Student: The target is a TIGR02453 family protein from Chitinophaga, possibly a single domain of it: MEIISLTAEEQALVVNADWLYLKNNVLQKVMALMGQLQRALETHPGTKIFPFPEHTLQAGGKISRGERYKELPYIILDYPRFFSRHNIFAFRTMFWWGHYFVATLHLAGAEKEKYSDAITSAWQQLAEHQFQVYLQEDPWHHDLENGNYKLISAIPVLEFKQLIARRSFIKLAKPYSFEEWGKIVPEVVRDYALLLQVLVNTD

The starting nanobody, numbered sequentially like the target, is: QVQLQESGGGLVQPGGSLRLSCAASGSTFSDYNLGWYRQPPGKQREWVATISKDYYESYADSVKGRFAISRDNAKNTVYLQMNDLKPEDTAVYYCNAFTLSHDSWGQGTQVTVSS

Predicted structure:
């Protein structure tokens, strides 16, 4: 019979309960941060005037969590959120253990077509604010690595226009470093407001 | 964990149709996003289509208009209807069920399109 044993490194880890208590405390603080963020997004003046798809705001926010996105814990706030068979308008804020917070605007179907020209026209503004655009054909990756996203400042405007035109969806994302922890909520709210303003600009 | 089993592959002439099925067991099916991938001979696995837990459908450009994904939560089954098949569609087709935390794959079913 094969004996299941721990390596020395695993043995040292399994007896370290203090780390696990600290991890749980951090996750509880992230849950609270997501609650604060949801309230800030809900009450922002831009939220009240932006023409979201019908019933979007009545759906409220959704906070979810898991332990194993690419083996690491995560916590997600989705607000505003509109999902249907053919259309998406969603703003997602994700905490990913060991990596970053990332805010993502996801538009698909009619919502993507509705706002494509506004986003293309805003290339300079999005580039200046360090937004990234999703590159893959498959829309379901959430990490910024592995060729999934690229800084808009690194994409010529004509290439950006072509990317937007050929996809049935748009994902725009921006990471927030854990080193700026106290500023994450106001910065996400500021960037959310910027994105809403980009979308209403029909130039 | 969800366990996945594909069926419905086979040999078909160009222009023909096939319907792939993928039956799931184990976990709550309705919580998963469901997809189809394929691996052509000598190439890397590539994404084909996804239907989300909220029923949002997405397709690779190479199959849009020809393939249709659907799900039946009562039967714990996801389907891929493949129409107007071309030799380039020849591949092993894999069913995938995923959430942010989970990622499960079937064993694959061979689709061969040849004249």
């Amino acid at each position: 019979m094969e004996i299941i044993s721990l390596t020395a490194e695993e043995q040292a880890l399994v007896v370290n309960a203090d780390w696990l208590y600290l991890k749980n405390n951090v996750l509880q603080k992230v849950m609270a941060l997501m609650g604060q963020l949801q309230r800030a997004l809900e009450t922002h003046p831009g939220t009240k005037i932006f023409p979201f798809p019908e019933h979007t705001l009545q759906a409220g926010g959704k906070i979810s969590r898991g332990e194993r996105y690419k083996e690491l814990p995560y916590i997600i706030l989705d607000y505003p959120r509109f999902f249907s068979r053919h259309n998406i308008f969603a703003f997602r804020t994700m905490f990913w253990w060991g990596h970053y917070f990332v805010a993502t605007l996801h538009l698909a179907g009619a919502e993507k077509e509705k706002y494509s020209d506004a986003i293309t026209s805003a290339w300079q503004q999005l580039a200046e604010h360090q937004f990234q655009v999703y590159l893959q054909e498959d829309p379901w990756h959430h990490d910024l690595e592995n060729g999934n996203y690229k800084l808009i400042s690194a994409i010529p405007v004509l290439e950006f226009k072509q990317l937007i035109a050929r996809r049935s969806f748009i994902k725009l994302a921006k990471p927030y470093s854990f080193e700026e922890w106290g500023k994450i909520v106001p910065e996400v709210v500021r960037d959310y407001a910027l994105l809403l303003q980009v979308l209403v600009n029909t130039d | 964990q969800v366990q996945l089993q594909e069926s419905g592959g086979g040999l078909v002439q160009p222009g023909g149709s096939l319907r792939l099925s993928c039956a799931a067991s184990g976990s709550t099916f309705s919580d998963y996003n469901l997809g189809w991938y394929r691996q052509p001979p000598g190439k890397q696995r590539e994404w084909v289509a996804t239907i989300s837990k909220d029923y949002y459908e997405s397709y690779a450009d190479s199959v849009k208009g020809r393939f249709a994904i659907s799900r039946d939560n009562a039967k714990n089954t996801v389907y891929l209807q493949m129409n107007d098949l071309k030799p380039e569609d020849t591949a092993v087709y894999y069913c995938n069920a995923f959430t942010l935390s989970h990622d499960s794959w079937g064993q694959g079913t061979q689709v061969t399109v040849s004249s």

Where do they meet?

Tutor: At a patch of target loops and strands. The binder's CDR2 lies against target Phe83, Arg85, Ile88 and Trp140, its framework meets Glu137 to Pro139, and its CDR3 reaches Tyr69, Tyr74, Ile76 and His142. All structures and binding changes here are computed predictions, with no laboratory measurement behind them.

Student: What happens with S58D and L100K in the binder?

Tutor: That design underperforms badly in silico. Ser58 in CDR2 originally touches target Pro139 and hydrogen-bonds to Trp140, while Leu100 in CDR3 sits among Tyr69, Tyr74, Ile76 and His142. Charge may be unwelcome in these largely nonpolar surroundings, but no reliable pose emerges, and neither mutation can be singled out.

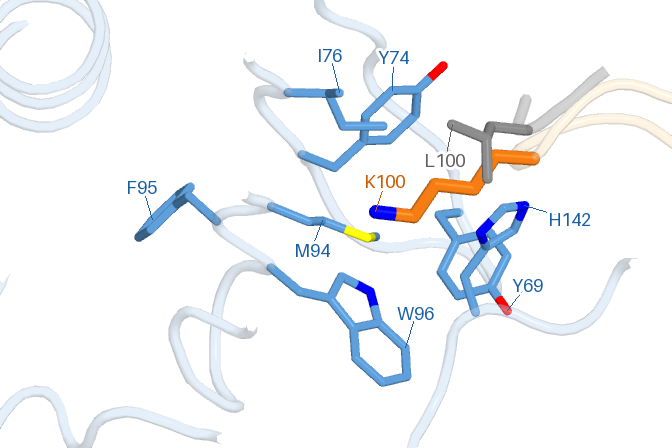
L100K overlaid on the earlier pose near target Tyr69, Tyr74, Ile76 and His142, with the old side chain gray, the new one orange and target residues blue. These views use one predicted model apiece and draw its polar contacts as dashes; the text counts only contacts that most of the models share.

Student: And S58Y with S101A?

Tutor: It also falls far short in silico, and its placement is uncertain. Tyrosine may be too bulky for the serine's spot beside target Trp140, and alanine in CDR3 cannot keep Ser101's hydrogen bond to target Tyr74. Either could be responsible.

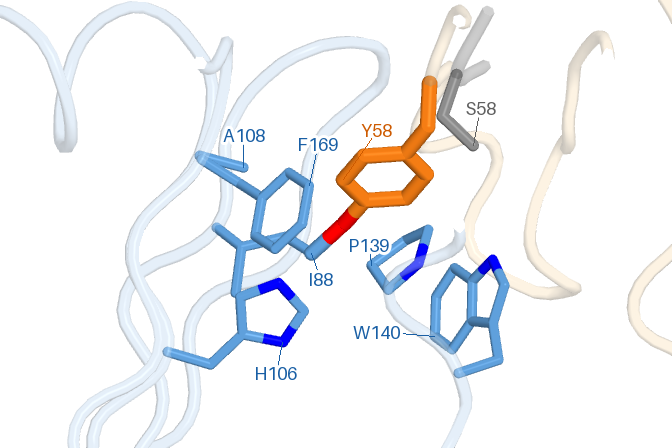
S58Y beside target Ile88, Pro139 and Trp140.

Student: How about K53Y and Y56W, both in CDR2?

Tutor: The pair underperforms the start by a wide margin in silico. Replacing Lys53 removes a positive charge near target Lys62, but Tyr56 already fits against target Arg85, His86, Ile88 and Trp140, where tryptophan might be crowded. Without a dependable pose, that remains a guess.

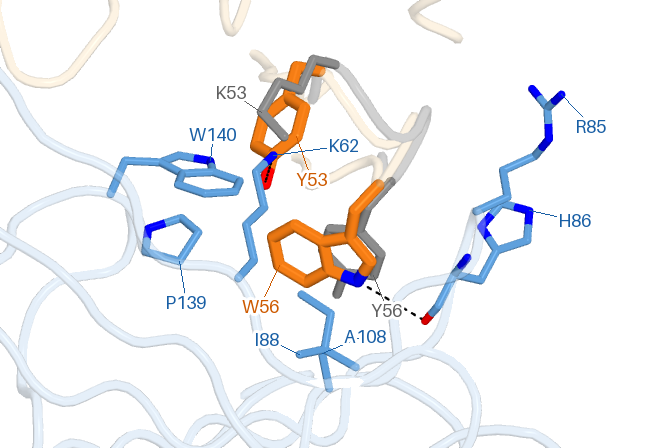
K53Y and Y56W with target Lys62, Arg85, His86, Ile88 and Trp140.

Student: What does L100M do?

Tutor: It outperforms the start in silico and becomes the working design. Methionine touches the same target residues as leucine: Tyr69, Tyr74, Ile76 and His142. The contacts alone don't explain the gain, though a flexible, unbranched chain may settle better among those rings.

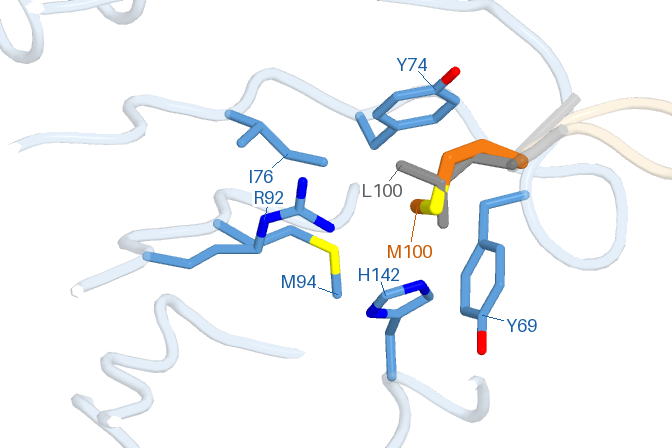
L100M among target Tyr69, Tyr74, Ile76 and His142.

Student: What about adding S101D and H102D in CDR3?

Tutor: Together they outperform the working design in silico, so both stay. With Met100 present, Ser101 rests against target Arg68. Asp101 hydrogen-bonds to Tyr74 and the backbone of Glu67 and Arg68, plausibly because a carboxylate is a good acceptor. Position 102 makes no lasting contact either way, and binder Tyr56 and Glu57 lose some of theirs. Asp101 looks like the cause, but it is not tested separately.

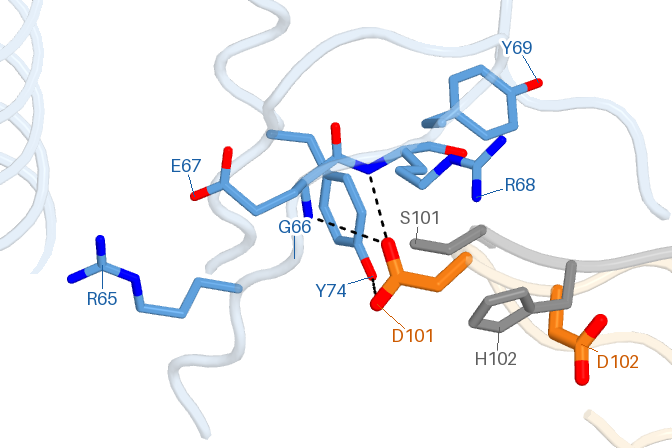
S101D and H102D near target Gly66, Glu67, Arg68 and Tyr74.

Student: And S52R with Y56V in CDR2?

Tutor: In silico this outperforms the working design and replaces it. Ser52 touches only target Trp140, whereas Arg52 also reaches Phe83. Val56 trades the tyrosine's contacts with target Arg85, His86 and Ala108 for Phe83 and Trp140, keeping Ile88. Binder Asp54 leaves Phe83, and Glu57 regains its backbone hydrogen bond to target Arg85. The pair seems to fit the hydrophobic patch better, though the credit cannot be divided.

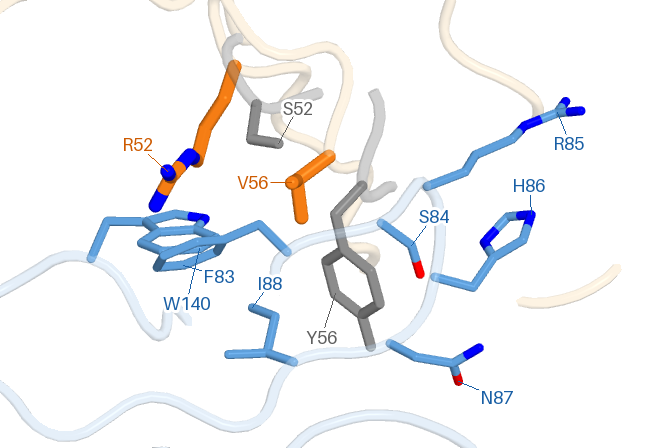
S52R and Y56V beside target Phe83, Arg85, Ile88 and Trp140.

Student: How does F98W fare?

Tutor: It is about level in silico and is not kept. Phe98 in CDR3 has no persistent contact in the working design, while the larger tryptophan reaches target Trp140. An extra contact need not improve predicted binding.

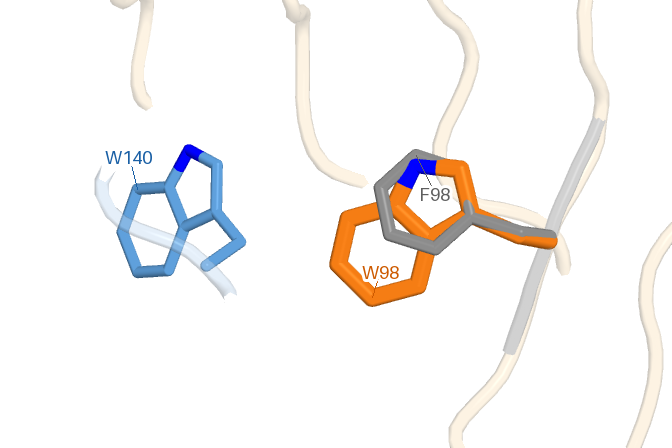
F98W next to target Trp140.

Student: And M100I?

Tutor: That underperforms sharply in silico. Met100 now lies against target Tyr69, Tyr74, Met94 and His142, and isoleucine keeps only the tyrosines. Binder Arg52 also ends up near the like charge of target Arg92. Since leucine is tolerated, the trouble may be isoleucine's branch next to the backbone, which could limit its reach.

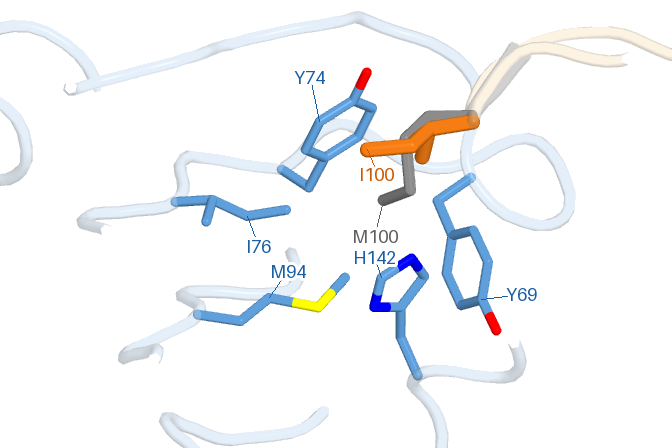
M100I among target Tyr69, Tyr74, Met94 and His142.

Student: What comes of R52N?

Tutor: It underperforms heavily in silico. Asparagine keeps target Trp140 but loses Phe83. Binder Val56 and Ser58 also lose their packing and hydrogen bond, respectively, with Trp140, and framework Asp61 loses a salt bridge to target Arg167. Arginine's length may help hold the surrounding interface in place.

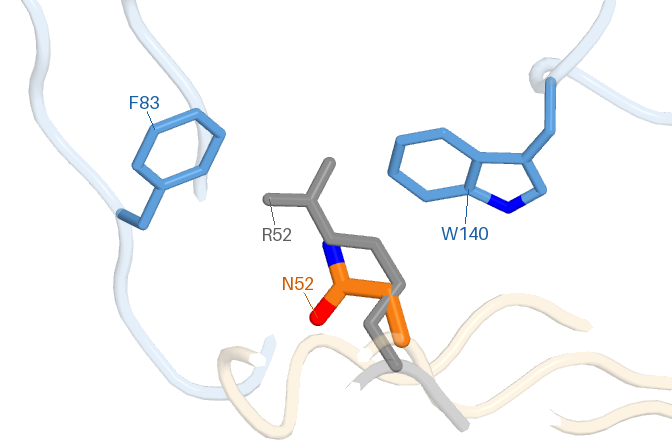
R52N with target Phe83 and Trp140.

Student: What about Y55E and M100E?

Tutor: In silico the design trails the working design by a long way. Position 55 in CDR2 only grazes target Arg85 with either side chain. Glu100 keeps the target tyrosines and hydrogen-bonds to His142 but loses Met94, while binder Arg52 slips off Phe83. Burying a charge is the likelier cost, although Y55E may contribute.

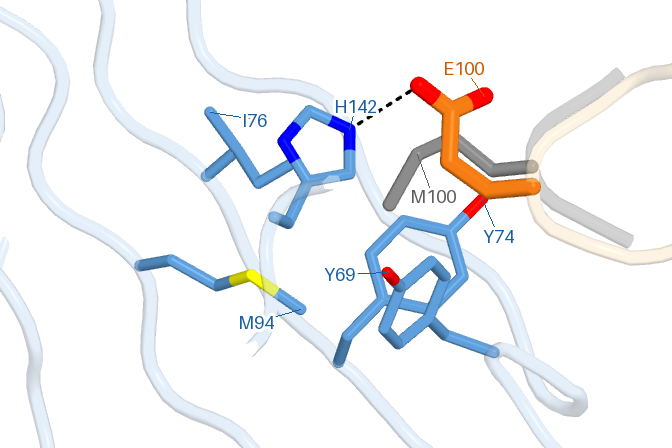
M100E among target Tyr69, Tyr74, Met94 and His142.

Student: And T50K combined with F98W?

Tutor: They roughly match the working design in silico, so neither is adopted. Like threonine, Lys50 in CDR2 touches target Trp140, and it adds a salt bridge to Asp138. Trp98 again reaches Trp140. However, framework Tyr37 loses its hydrogen bond to Asp138, so one polar interaction may simply replace another.

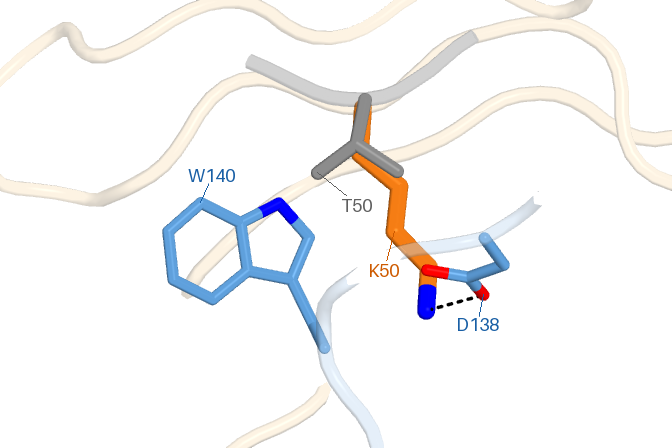
T50K beside target Asp138 and Trp140.

Student: How do S58I and D101M do?

Tutor: They underperform severely in silico, with no trustworthy pose. Neither new side chain can reproduce the old hydrogen bonds, from Ser58 to target Trp140 and from Asp101 to target Tyr74 and the Arg68 backbone. Either loss could account for it.

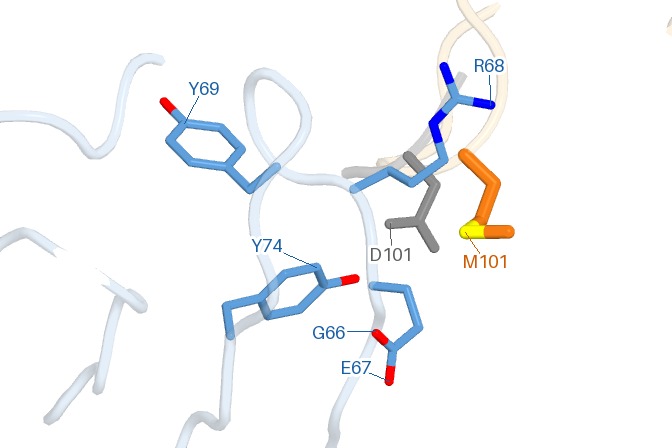
D101M overlaid on the earlier pose near target Glu67, Arg68 and Tyr74.

Student: What does R52I give?

Tutor: Another design that greatly underperforms in silico. Isoleucine, like asparagine, touches target Trp140 and misses Phe83. Polar and nonpolar replacements both fall short, which suggests that arginine's reach matters, perhaps along with its charged tip lying against an aromatic ring.

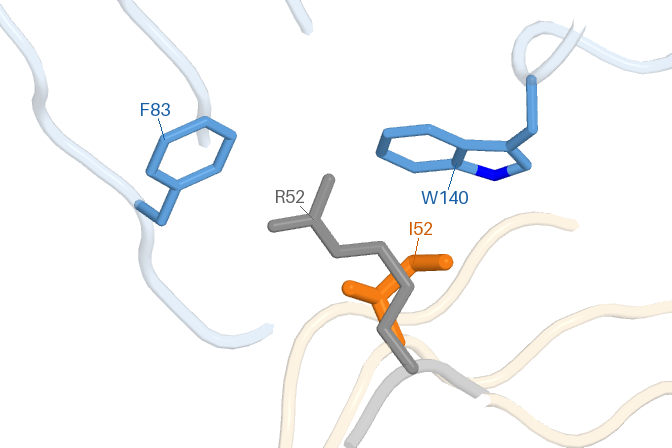
R52I with target Phe83 and Trp140.

Student: And E57D with D101L?

Tutor: The combination underperforms by a large margin in silico. Glu57 in CDR2 holds target Arg85 through a backbone hydrogen bond and a salt bridge, which the shorter aspartate might strain. Leucine lacks the carboxylate Asp101 offers to target Tyr74 and Arg68. The pose is too uncertain to separate these explanations.

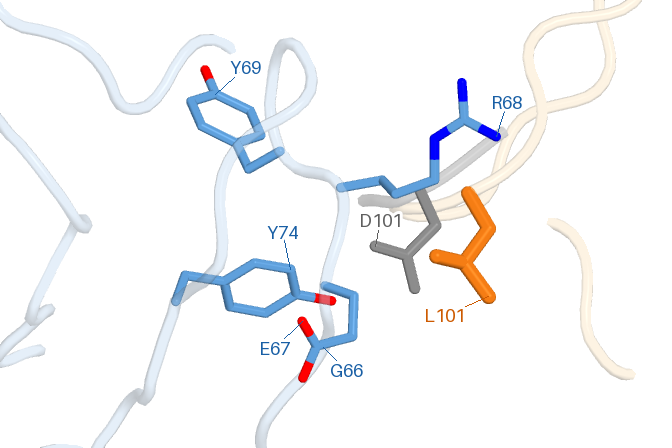
D101L overlaid on the earlier pose near target Glu67, Arg68 and Tyr74.

Student: What about V56A?

Tutor: It underperforms in silico, clearly though less drastically. Valine nestles against target Phe83, Ile88 and Trp140, whereas alanine only brushes Ser84, Arg85 and Ile88. Binder Asp54 returns to Phe83, and Glu57 loses contact with target His86. A lone methyl group probably leaves the patch underfilled.

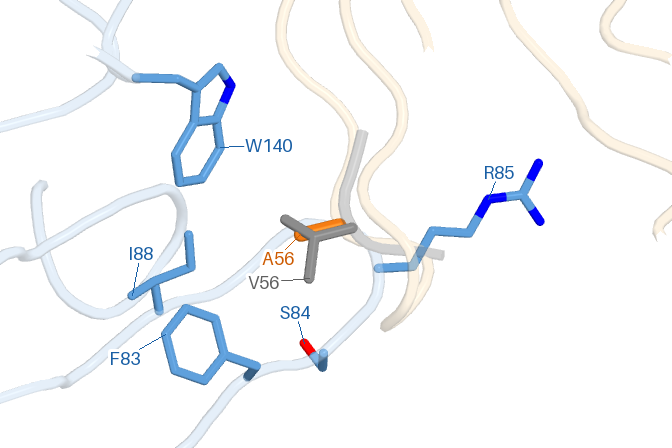
V56A near target Phe83, Arg85, Ile88 and Trp140.

Student: Which design comes out best overall?

Tutor: The working design with S52R, Y56V, L100M, S101D and H102D. It far outperforms the start in silico, with a confidently predicted interface.

Its sequence is: QVQLQESGGGLVQPGGSLRLSCAASGSTFSDYNLGWYRQPPGKQREWVATIRKDYVESYADSVKGRFAISRDNAKNTVYLQMNDLKPEDTAVYYCNAFTMDDDSWGQGTQVTVSS

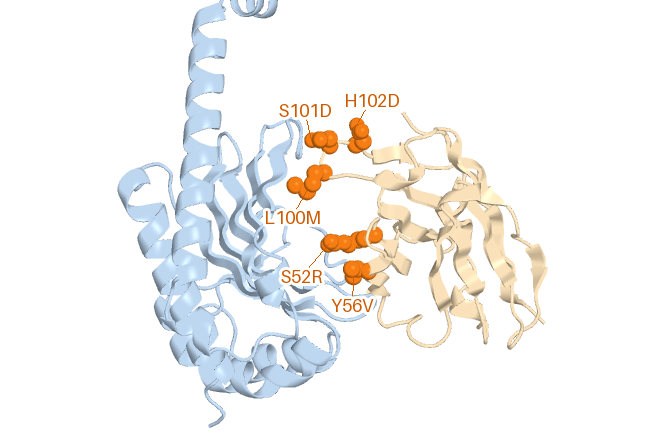
The whole final complex, with the target pale blue, the binder pale orange and side chains that differ from the start as orange spheres.

Student: So what does this target want from a binder?

Tutor: In CDR2, the predictions favor covering target Phe83 and Trp140 with a long arginine at 52 and a compact hydrophobic valine at 56. Beside them, the small Ser58 hydrogen-bonds to Trp140 and Glu57 pairs with target Arg85. In CDR3, they favor flexible, nonpolar methionine at 100 among the target tyrosines, and aspartate at 101 to accept hydrogen bonds from target Tyr74 and the Arg68 backbone. Framework Tyr37, Trp47 and Asp61 support these loops along target Glu137 to Pro139.

The predictions argue against asparagine or isoleucine at 52, alanine at 56 and isoleucine at 100. Charge at 100, nonpolar residues at 101, tryptophan at 56 and replacements of Glu57 or Ser58 also look risky, though that evidence comes only from paired mutations. Extra contacts from positions 50 and 98 bring no clear predicted gain.